Mutating a minibinder against a DUF7666 domain-containing protein

The target was a DUF7666 domain-containing protein, possibly just one domain of it. The site combined a largely hydrophobic helical surface with neighbouring strands and several charged side chains.

Target sequence: MILGFKGFKPGLIATLGDGSYQYQPGEVSKTEKAKCANTGFHYCLDPLDCLNWYAWDGKNEFWAIAAGGDIDEDDYRTRSSCTEIVPLRRLKEDEFLLMHANYVFEHPAEKFEDCFKRPFHIAYGQGKELAGARGEWLCFIVREENEFTCIAQQVDGVKVLPGKNYTSESLEAAHDEKG

Starting binder, 76 residues: LQEALEELIELLRNDEISPEEADRELKEKIAESDASDEEIAEVLAEFVAALAEWVDDLFDRVEETLKVKFSRRKRR

The two are predicted to dock like this:
């Protein structure tokens, strides 16, 4: 079984074929065939790709899962299918970003483009600026000179201000200010 | 079979084997065994519990390794 990520409707419910399937925490679900975009339990290797299928709307759930059995990946690896799956841990917003940062760390040859996937603003590399609305996240991921760092803060309207442009350095400085 | 599981769980806890490698080794040991369906089910349930623990530990390792700075609580 491998680590993956999956979005769900509230209560660990997601589509399976043309219907719905009820998952249980820590319980393995099994099906006979996996064909990506068709049959089997669908999941993502990069948690950020889960947002292509389920919106972070305050109701949907995002989980770390283990995937196993027969695995089928699409050509772009934005979604996979498996015959065995188990939900392991529900992710909070910071945990979700942490797992995305880990994916980026483990895939040094993969290219990542700056994006906004609600509620996350993510920039990759040095010299970037981000701004967001209250409640959104500003996330800077830097991999250079054998160094990997991830600086991420929620825009709280107190230390990190809505609509203000931050660099990785100014965001870190805002975080570290005497409160 | 139980002995093989315990060995794989220990390697997983020590981060000496990946979940994928541990799963592959466990499935090979199950295929080689004369274990009953009930014994196999118990072994798999224990392995899943070990995977859940491994995921929990992964957060701490990633934070330490990647120099991550997150706002997890109300600021002071």
């Amino acid at each position: 079984m491998i680590l993956g990520f999956k979005g769900f409707k509230p209560g660990l419910i997601a589509t399976l074929g043309d219907g719905s399937y009820q998952y249980q925490p820590g319980e393995v679900s099994k099906t006979e065939k996996a064909k990506c975009a068709n049959t089997g339990f669908h999941y993502c290797l990069d948690p950020l790709d889960c947002l292509n299928w389920y919106a972070w709307d305050g109701k949907n759930e995002f989980w770390a899962i283990a995937a196993g059995g027969d695995i089928d990946e699409d050509d772009y690896r934005t979604r996979s299918s498996c015959t065995e799956i188990v939900p392991l841990r529900r992710l909070k917003e910071d945990e979700f970003l942490l797992m995305h940062a880990n994916y980026v760390f483990e895939h040094p040859a993969e290219k990542f483009e700056d994006c906004f996937k609600r509620p996350f603003h993510i920039a990759y590399g040095q010299g970037k600026e981000l701004a967001g609305a209250r409640g959104e996240w500003l996330c800077f991921i830097v991999r250079e000179e054998n160094e990997f760092t991830c600086i991420a803060q929620q825009v709280d309207g107190v230390k990190v201000l809505p609509g203000k442009n931050y660099t990785s350095e100014s965001l870190e400085a805002a975080h570290d200010e005497k409160g | 079979l139980q002995e093989a599981l315990e060995e794989l769980i220990e390697l997983l806890r020590n981060d000496e084997i990946s979940p994928e490698e541990a799963d592959r080794e466990l499935k090979e040991k199950i295929a080689e065994s004369d274990a009953s369906d009930e014994e196999i089910a118990e072994v798999l349930a224990e392995f899943v519990a070990a995977l859940a623990e491994w995921v929990d530990d992964l957060f701490d390792r990633v934070e330490e390794t990647l120099k991550v700075k997150f706002s997890r609580r109300k600021r002071r």

All structures and changes in binding described here were computed, not measured.

At the start, the binder's second helix met the target's Met1, Ile2 and Glu84. Its third helix ran past the target's Leu88 and Arg89, then along the helix bearing Leu98, Met99 and Asn102. In the binder's tail, Lys69 formed backbone hydrogen bonds with the target's Cys150 and Ala152. Each candidate was built on the best design so far and compared with it.

The first candidate, Phe59Val in the binder's third helix, was predicted to bind on par with the starting design. Phenylalanine had reached the target's Arg89, Leu91, Glu95, Leu98 and Met99, whereas the short valine touched only Met99. New contacts elsewhere, such as binder Ala52 against target Leu88, may have offset the loss. The starting design stayed.

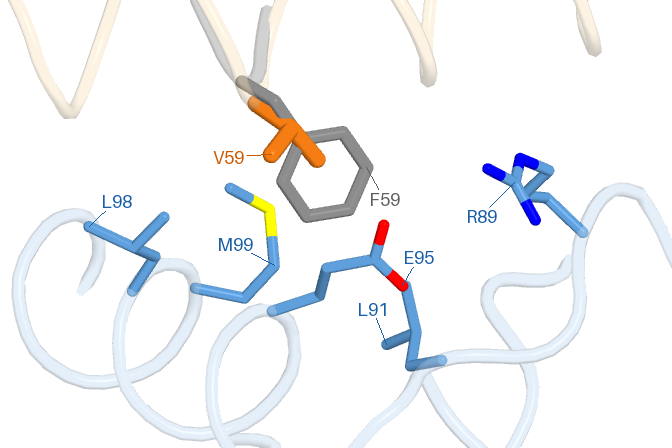
Phe59Val, with the old side chain in gray, the new one in orange, and target Arg89, Leu91, Glu95, Leu98 and Met99 in blue. Here and below, any dashes link polar atoms that lie close in one sampled model; the description keeps to bonds found in a majority of the models.

In the Leu66Trp variant, modelled recognition of the target was about equal to that of the starting design. Leucine, late in the third helix, had rested against the target's Ala101, Phe105 and Phe148. With tryptophan the binder repositioned, and the ring found no lasting partner. The contacts did not explain why this cost so little, and the mutation was not kept.

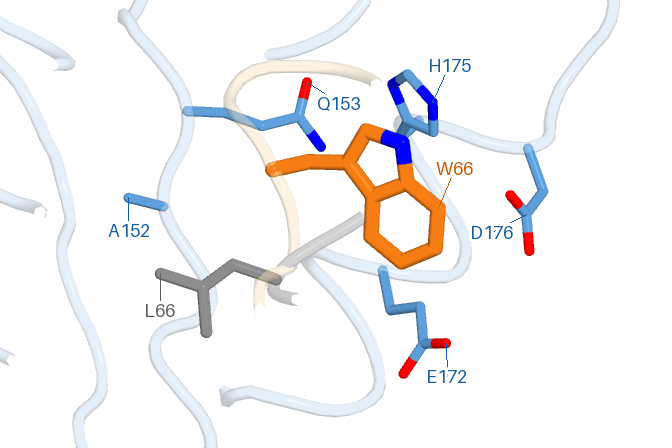
Leu66Trp, with the old binder overlaid on the new pose, and target Ala152, Gln153, Glu172, His175 and Asp176.

Phe59Leu appeared beneficial to predicted binding. Leucine gave up the target's Arg89 and Leu91 but held Glu95, Leu98 and Met99, and binder Lys67 gained a salt bridge to target Glu147. Binder Ala52 and Val55 also settled against the target, as they had with valine. Leucine plausibly allowed that closer fit while still reaching along the target helix. This became the best design so far.

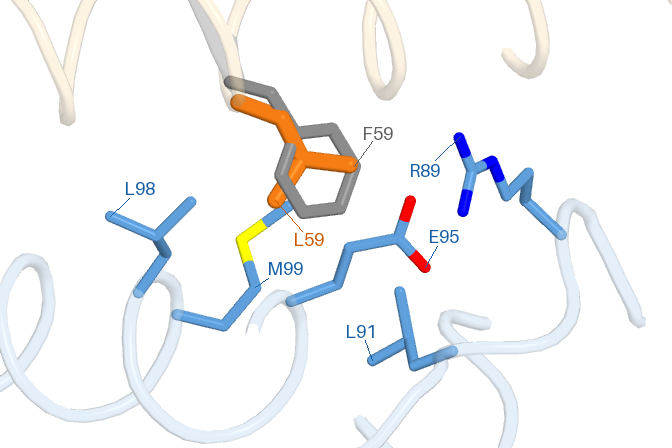
Phe59Leu beside target Arg89, Leu91, Glu95, Leu98 and Met99.

Next came Phe70Trp/Ser71Asp in the tail, whose computed binding was on par with the best design so far. Phenylalanine had contacted the target's Asp94, Leu97, Leu98 and Ala152, of which tryptophan retained only Ala152. Binder position 71 lost its backbone hydrogen bond to target Gln153 and merely grazed His175. These losses left the even result unexplained, and neither mutation was adopted.

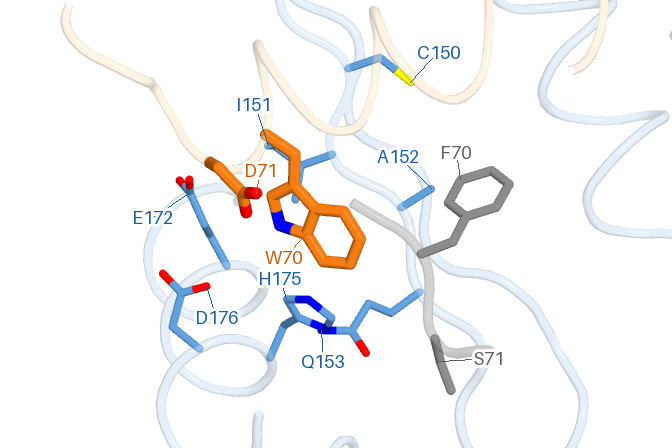
Phe70Trp/Ser71Asp, with the old binder overlaid on the new pose, and target residues including Ala152, Gln153 and His175.

Val55Leu/Leu59Lys/Phe70Trp was predicted to make a poorer binder than the best design so far. The binder shifted, with Leu55 adding the target's Arg89 and Trp70 lying against the target's Leu98, Ala101 and Phe148. Lys59 kept target Glu95 but lost Leu98 and Met99. A charge on that hydrophobic patch was a reasonable suspect, though it was never tested alone. The candidate was dropped.

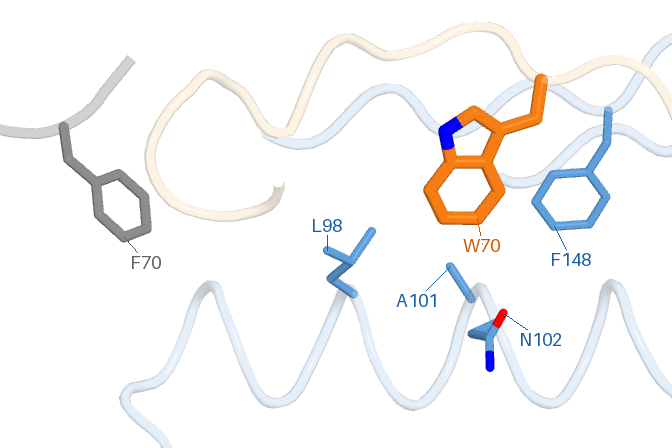
Phe70Trp, with the old binder overlaid on the new pose, and target Leu98, Ala101, Asn102 and Phe148.

With Asp23Trp/Leu51Phe/Asp56Ser, spanning the second and third helices, predicted recognition was essentially unchanged. In a shifted pose, Phe51 reached beyond the target's Leu88 to its Met1, Ile2, Leu3 and Ala66. However, Trp23 lost the hydrogen bond to the backbone of target Met1, and Ser56 replaced a salt bridge to target Arg89 with a hydrogen bond. Extra packing and polar losses may have cancelled, and the set was not kept.

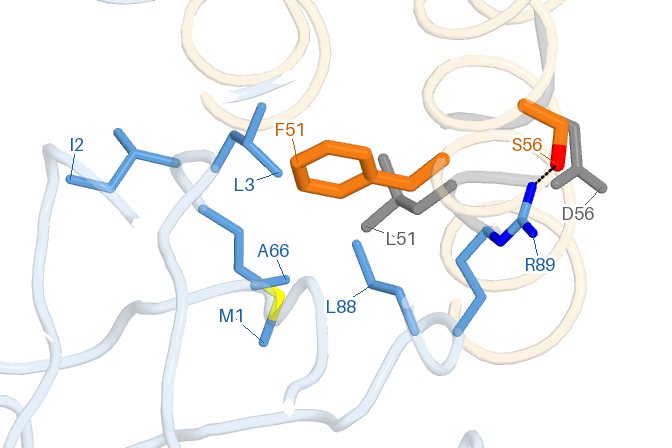
Leu51Phe/Asp56Ser with target Met1, Ile2, Leu3, Ala66, Leu88 and Arg89.

Leu58Phe, in the third helix, appeared inconsequential for computed binding. Leucine had touched only the target's Met99, and the ring added Leu3 and Asn102. Meanwhile, binder Glu20 lost its backbone hydrogen bond and Lys67 its salt bridge, perhaps balancing the gain. Leucine stayed.

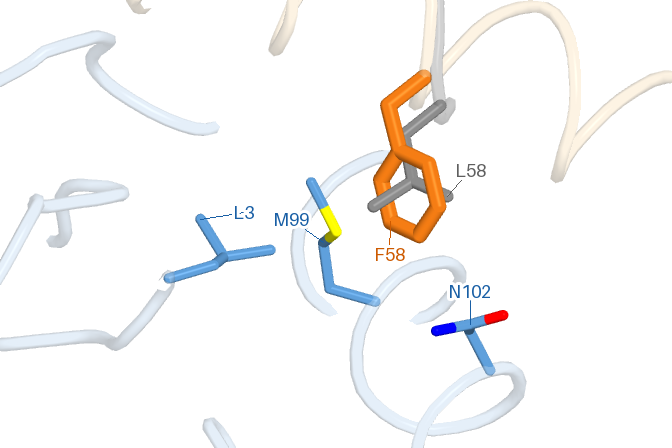
Leu58Phe with target Leu3, Met99 and Asn102.

For Val55Met/Leu59His/Arg75Tyr, predicted binding was far weaker than that of the best design so far. No reliable bound arrangement emerged, so there were no new contacts to interpret. Binder Val55 had sat against target Ala64 and Leu88, and Leu59 against the target helix, while Arg75 had no stable partner. That pointed tentatively to disrupted packing at 55 or 59. The candidate was discarded.

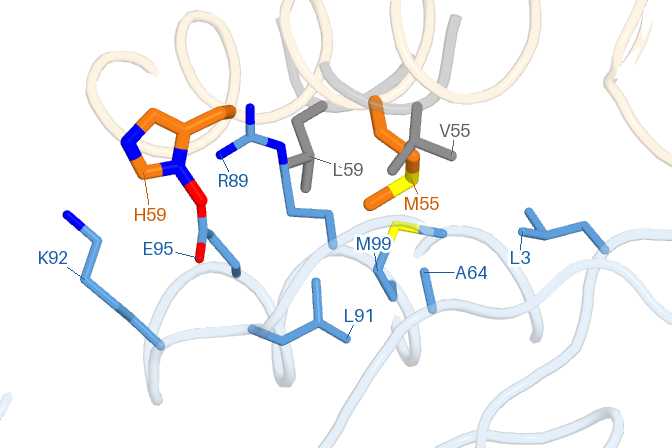
Val55Met/Leu59His with target residues including Leu3, Ala64, Arg89, Glu95 and Met99.

Phe70Met/Ser71Asp/Arg73Gln in the tail was predicted to give a better binder than the best design so far. Flexible Met70 preserved phenylalanine's contacts, added the target's Trp137 and made a backbone hydrogen bond to its His175. Asp71 lay against target Gln153. Where Arg73 had been unengaged, Gln73 hydrogen bonded to the target's Glu93 and Asp94 and touched its Lys92 and Trp137. An amide can suit such a helix start, where backbone groups lack partners. Binder Arg72 also gained a salt bridge to target Glu95. No mutation could be credited alone, and all three were carried forward.

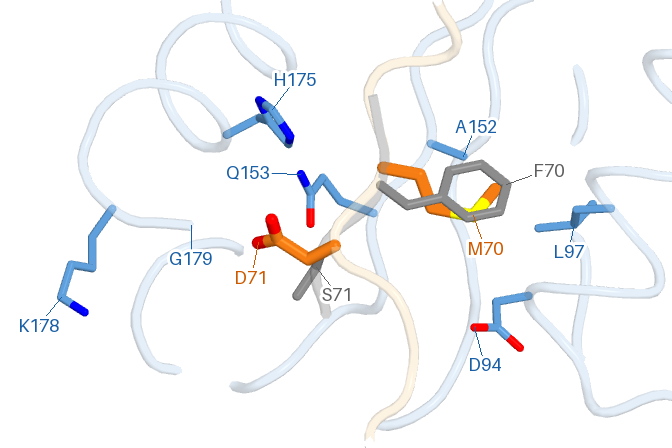
Phe70Met/Ser71Asp with target residues including Asp94, Leu97, Ala152, Gln153 and His175.

In the Leu58Val/Arg72Lys/Gln73Ile variant, modelled recognition was poorer than in the best design so far. Val58 still met target Met99, but Lys72 lost arginine's salt bridges to the target's Asp94 and Glu95, despite carrying the same charge. Ile73 kept its packing and a backbone hydrogen bond, but its side chain could not hydrogen bond. The thinner polar network probably contributed, and the set was rejected.

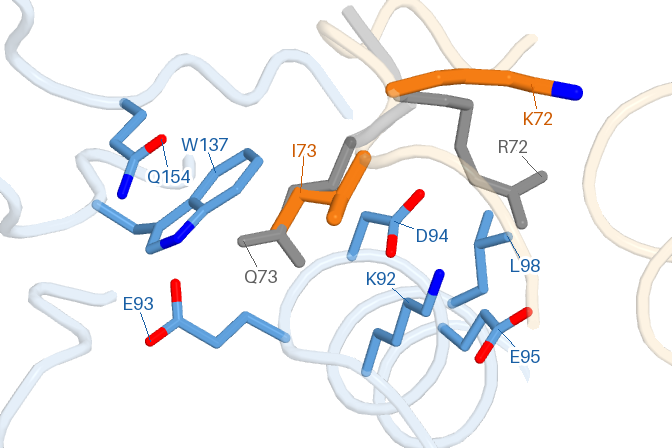
Arg72Lys/Gln73Ile with target residues including Lys92, Glu93, Asp94, Glu95 and Trp137.

Arg72Tyr appeared detrimental to predicted binding. Arginine had lain against the target's Leu98 while pairing with its Asp94 and Glu95, whereas tyrosine only brushed Asp94. This single mutation supported the idea that the acidic patch favored a long, positive side chain. Arginine was retained.

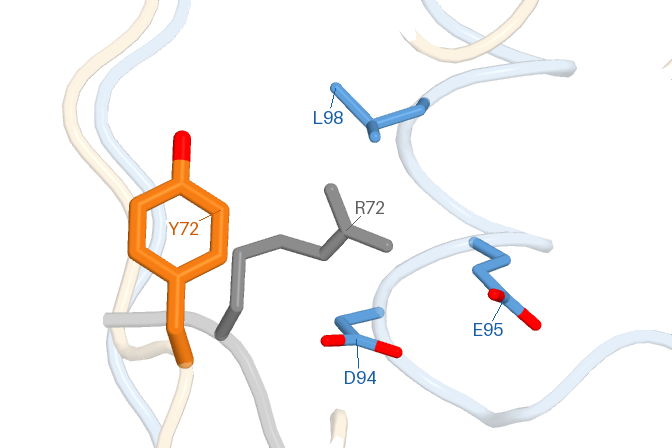
Arg72Tyr with target Asp94, Glu95 and Leu98.

The next candidate was Leu58Ala/Leu66Trp, and its computed binding was weaker than that of the best design so far. Trp66 kept the target's Phe105 and Phe148 and hydrogen bonded to its Asn102, but Ala58 nearly lost touch with target Met99. Since Leu66Trp had been neutral alone, lost bulk at 58 seemed the likelier cause, although that earlier test used a different background. Neither mutation was kept.

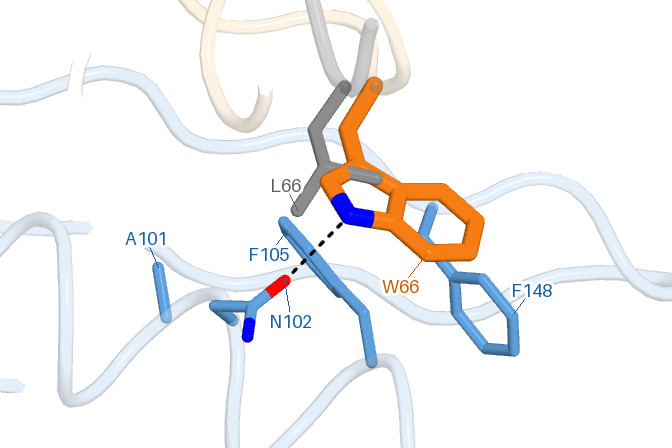
Leu66Trp with target Ala101, Asn102, Phe105 and Phe148.

Ala49Glu/Leu58Tyr in the third helix was expected to bind better than the best design so far. Binder position 49 made no persistent contact before or after. Tyr58 kept the target's Met99, added its Leu3 and hydrogen bonded to its Asn102. Phenylalanine had reached the same residues without benefit, which suggested that the hydroxyl mattered, though an indirect effect of Glu49 could not be excluded. Both mutations were carried forward.

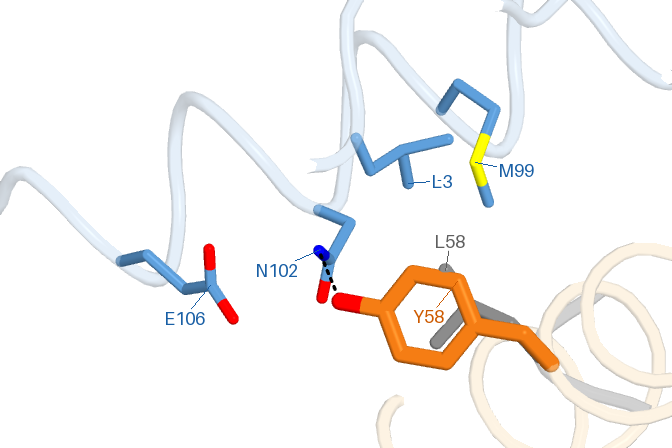
Leu58Tyr with target Leu3, Met99, Asn102 and Glu106.

In the Glu53Val variant, predicted recognition roughly matched that of the best design so far. Either side chain at this third-helix position only skimmed the target's Arg89, so there was probably little to lose. A new salt bridge from binder Arg75 to target Glu95 brought no evident advantage, and glutamate stayed.

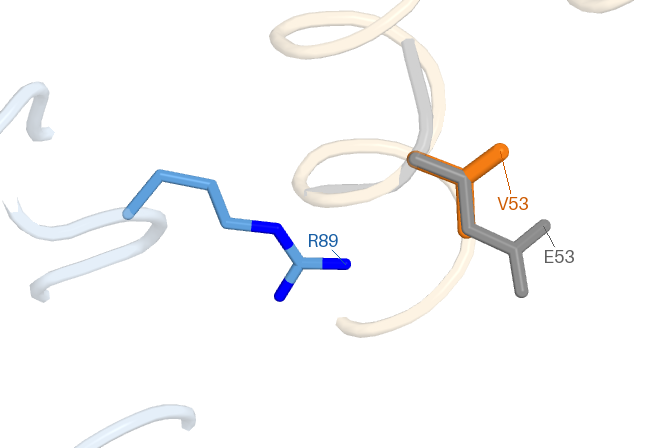
Glu53Val near target Arg89.

Asp34Gly/Glu38Ala appeared to make no real difference to modelled binding. These binder positions, in the loop before the third helix and early in that helix, had no regular contact with the target in either form. The mutations were left out.

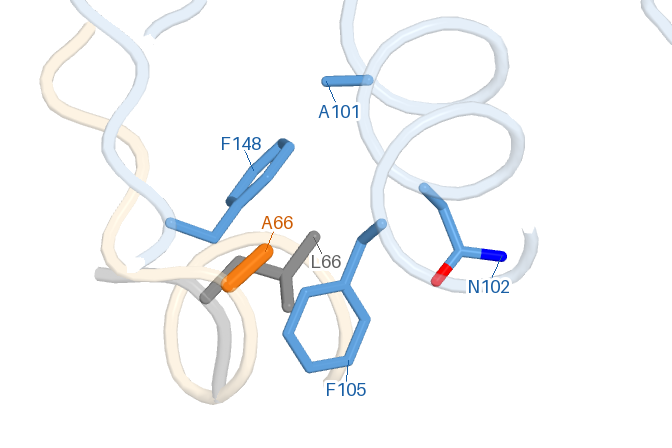
Asp34Gly, with no target residue near enough to be drawn.

For Lys27Arg/Lys69Asp, computed binding was weaker than that of the best design so far. Arg27, in the second helix, preserved the salt bridge to target Glu84. Asp69 kept its backbone pairing with the target strand, but put a negative charge beside the target's Glu172 and Asp176, where lysine had formed salt bridges. Binder Asp71 also lost its bridge to target Lys159. Charge reversal was the likeliest explanation, and the pair was dropped.

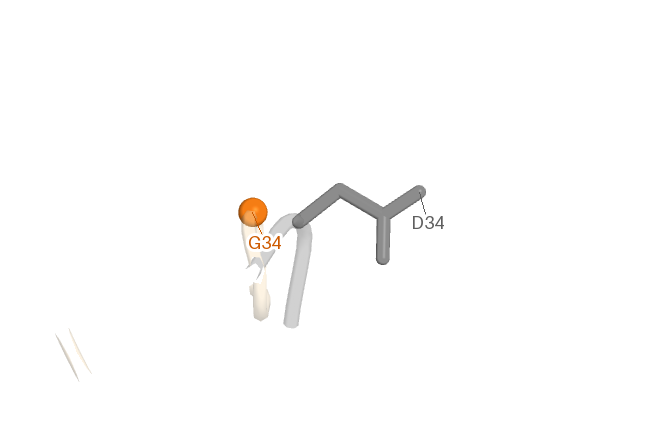

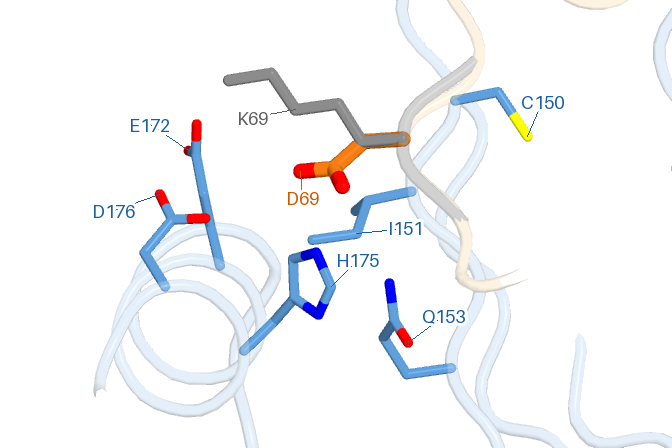

Lys69Asp with target Cys150, Ile151, Gln153, Glu172, His175 and Asp176.

The best design overall carried Ala49Glu/Leu58Tyr/Phe59Leu/Phe70Met/Ser71Asp/Arg73Gln. It was predicted to bind far better than the start, with a confidently modelled interface.

Final binder: LQEALEELIELLRNDEISPEEADRELKEKIAESDASDEEIAEVLAEFVEALAEWVDDYLDRVEETLKVKMDRQKRR

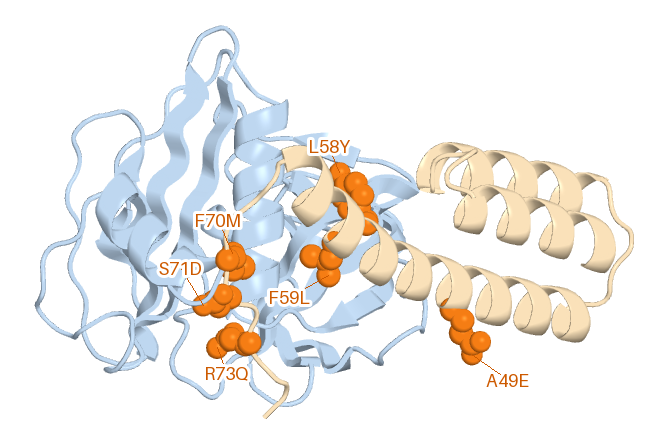
The whole final complex, with the target in pale blue, the binder in pale orange and side chains that differ from the start as orange spheres.

Taken together, the predictions favored a well-fitted hydrophobic face on the binder's third helix. Leucine did best at 59, against the target's Leu98 and Met99, and candidates with lysine or histidine there fared worse, albeit alongside other mutations. At 58 the favored design had tyrosine, able both to pack and to hydrogen bond with target Asn102. Position 66 needed more bulk than alanine, but showed no gain from tryptophan. Binder Asp23, Lys27 and Asp56 supplied polar contacts to the target's Met1, Glu84 and Arg89, while mutations at 34, 38 and 53 mattered little.

In the tail, the predictions favored Lys69 pairing with the target strand near Glu172 and Asp176, and Arg72 facing the target's Asp94 and Glu95. They also favored, as a group, flexible hydrophobic Met70, acidic Asp71 and hydrogen-bonding Gln73. The changes to avoid were those that shrank the helix's packing residues to alanine, stripped the polar contacts from 72 and 73, or set a negative charge at 69 against the target's acidic residues.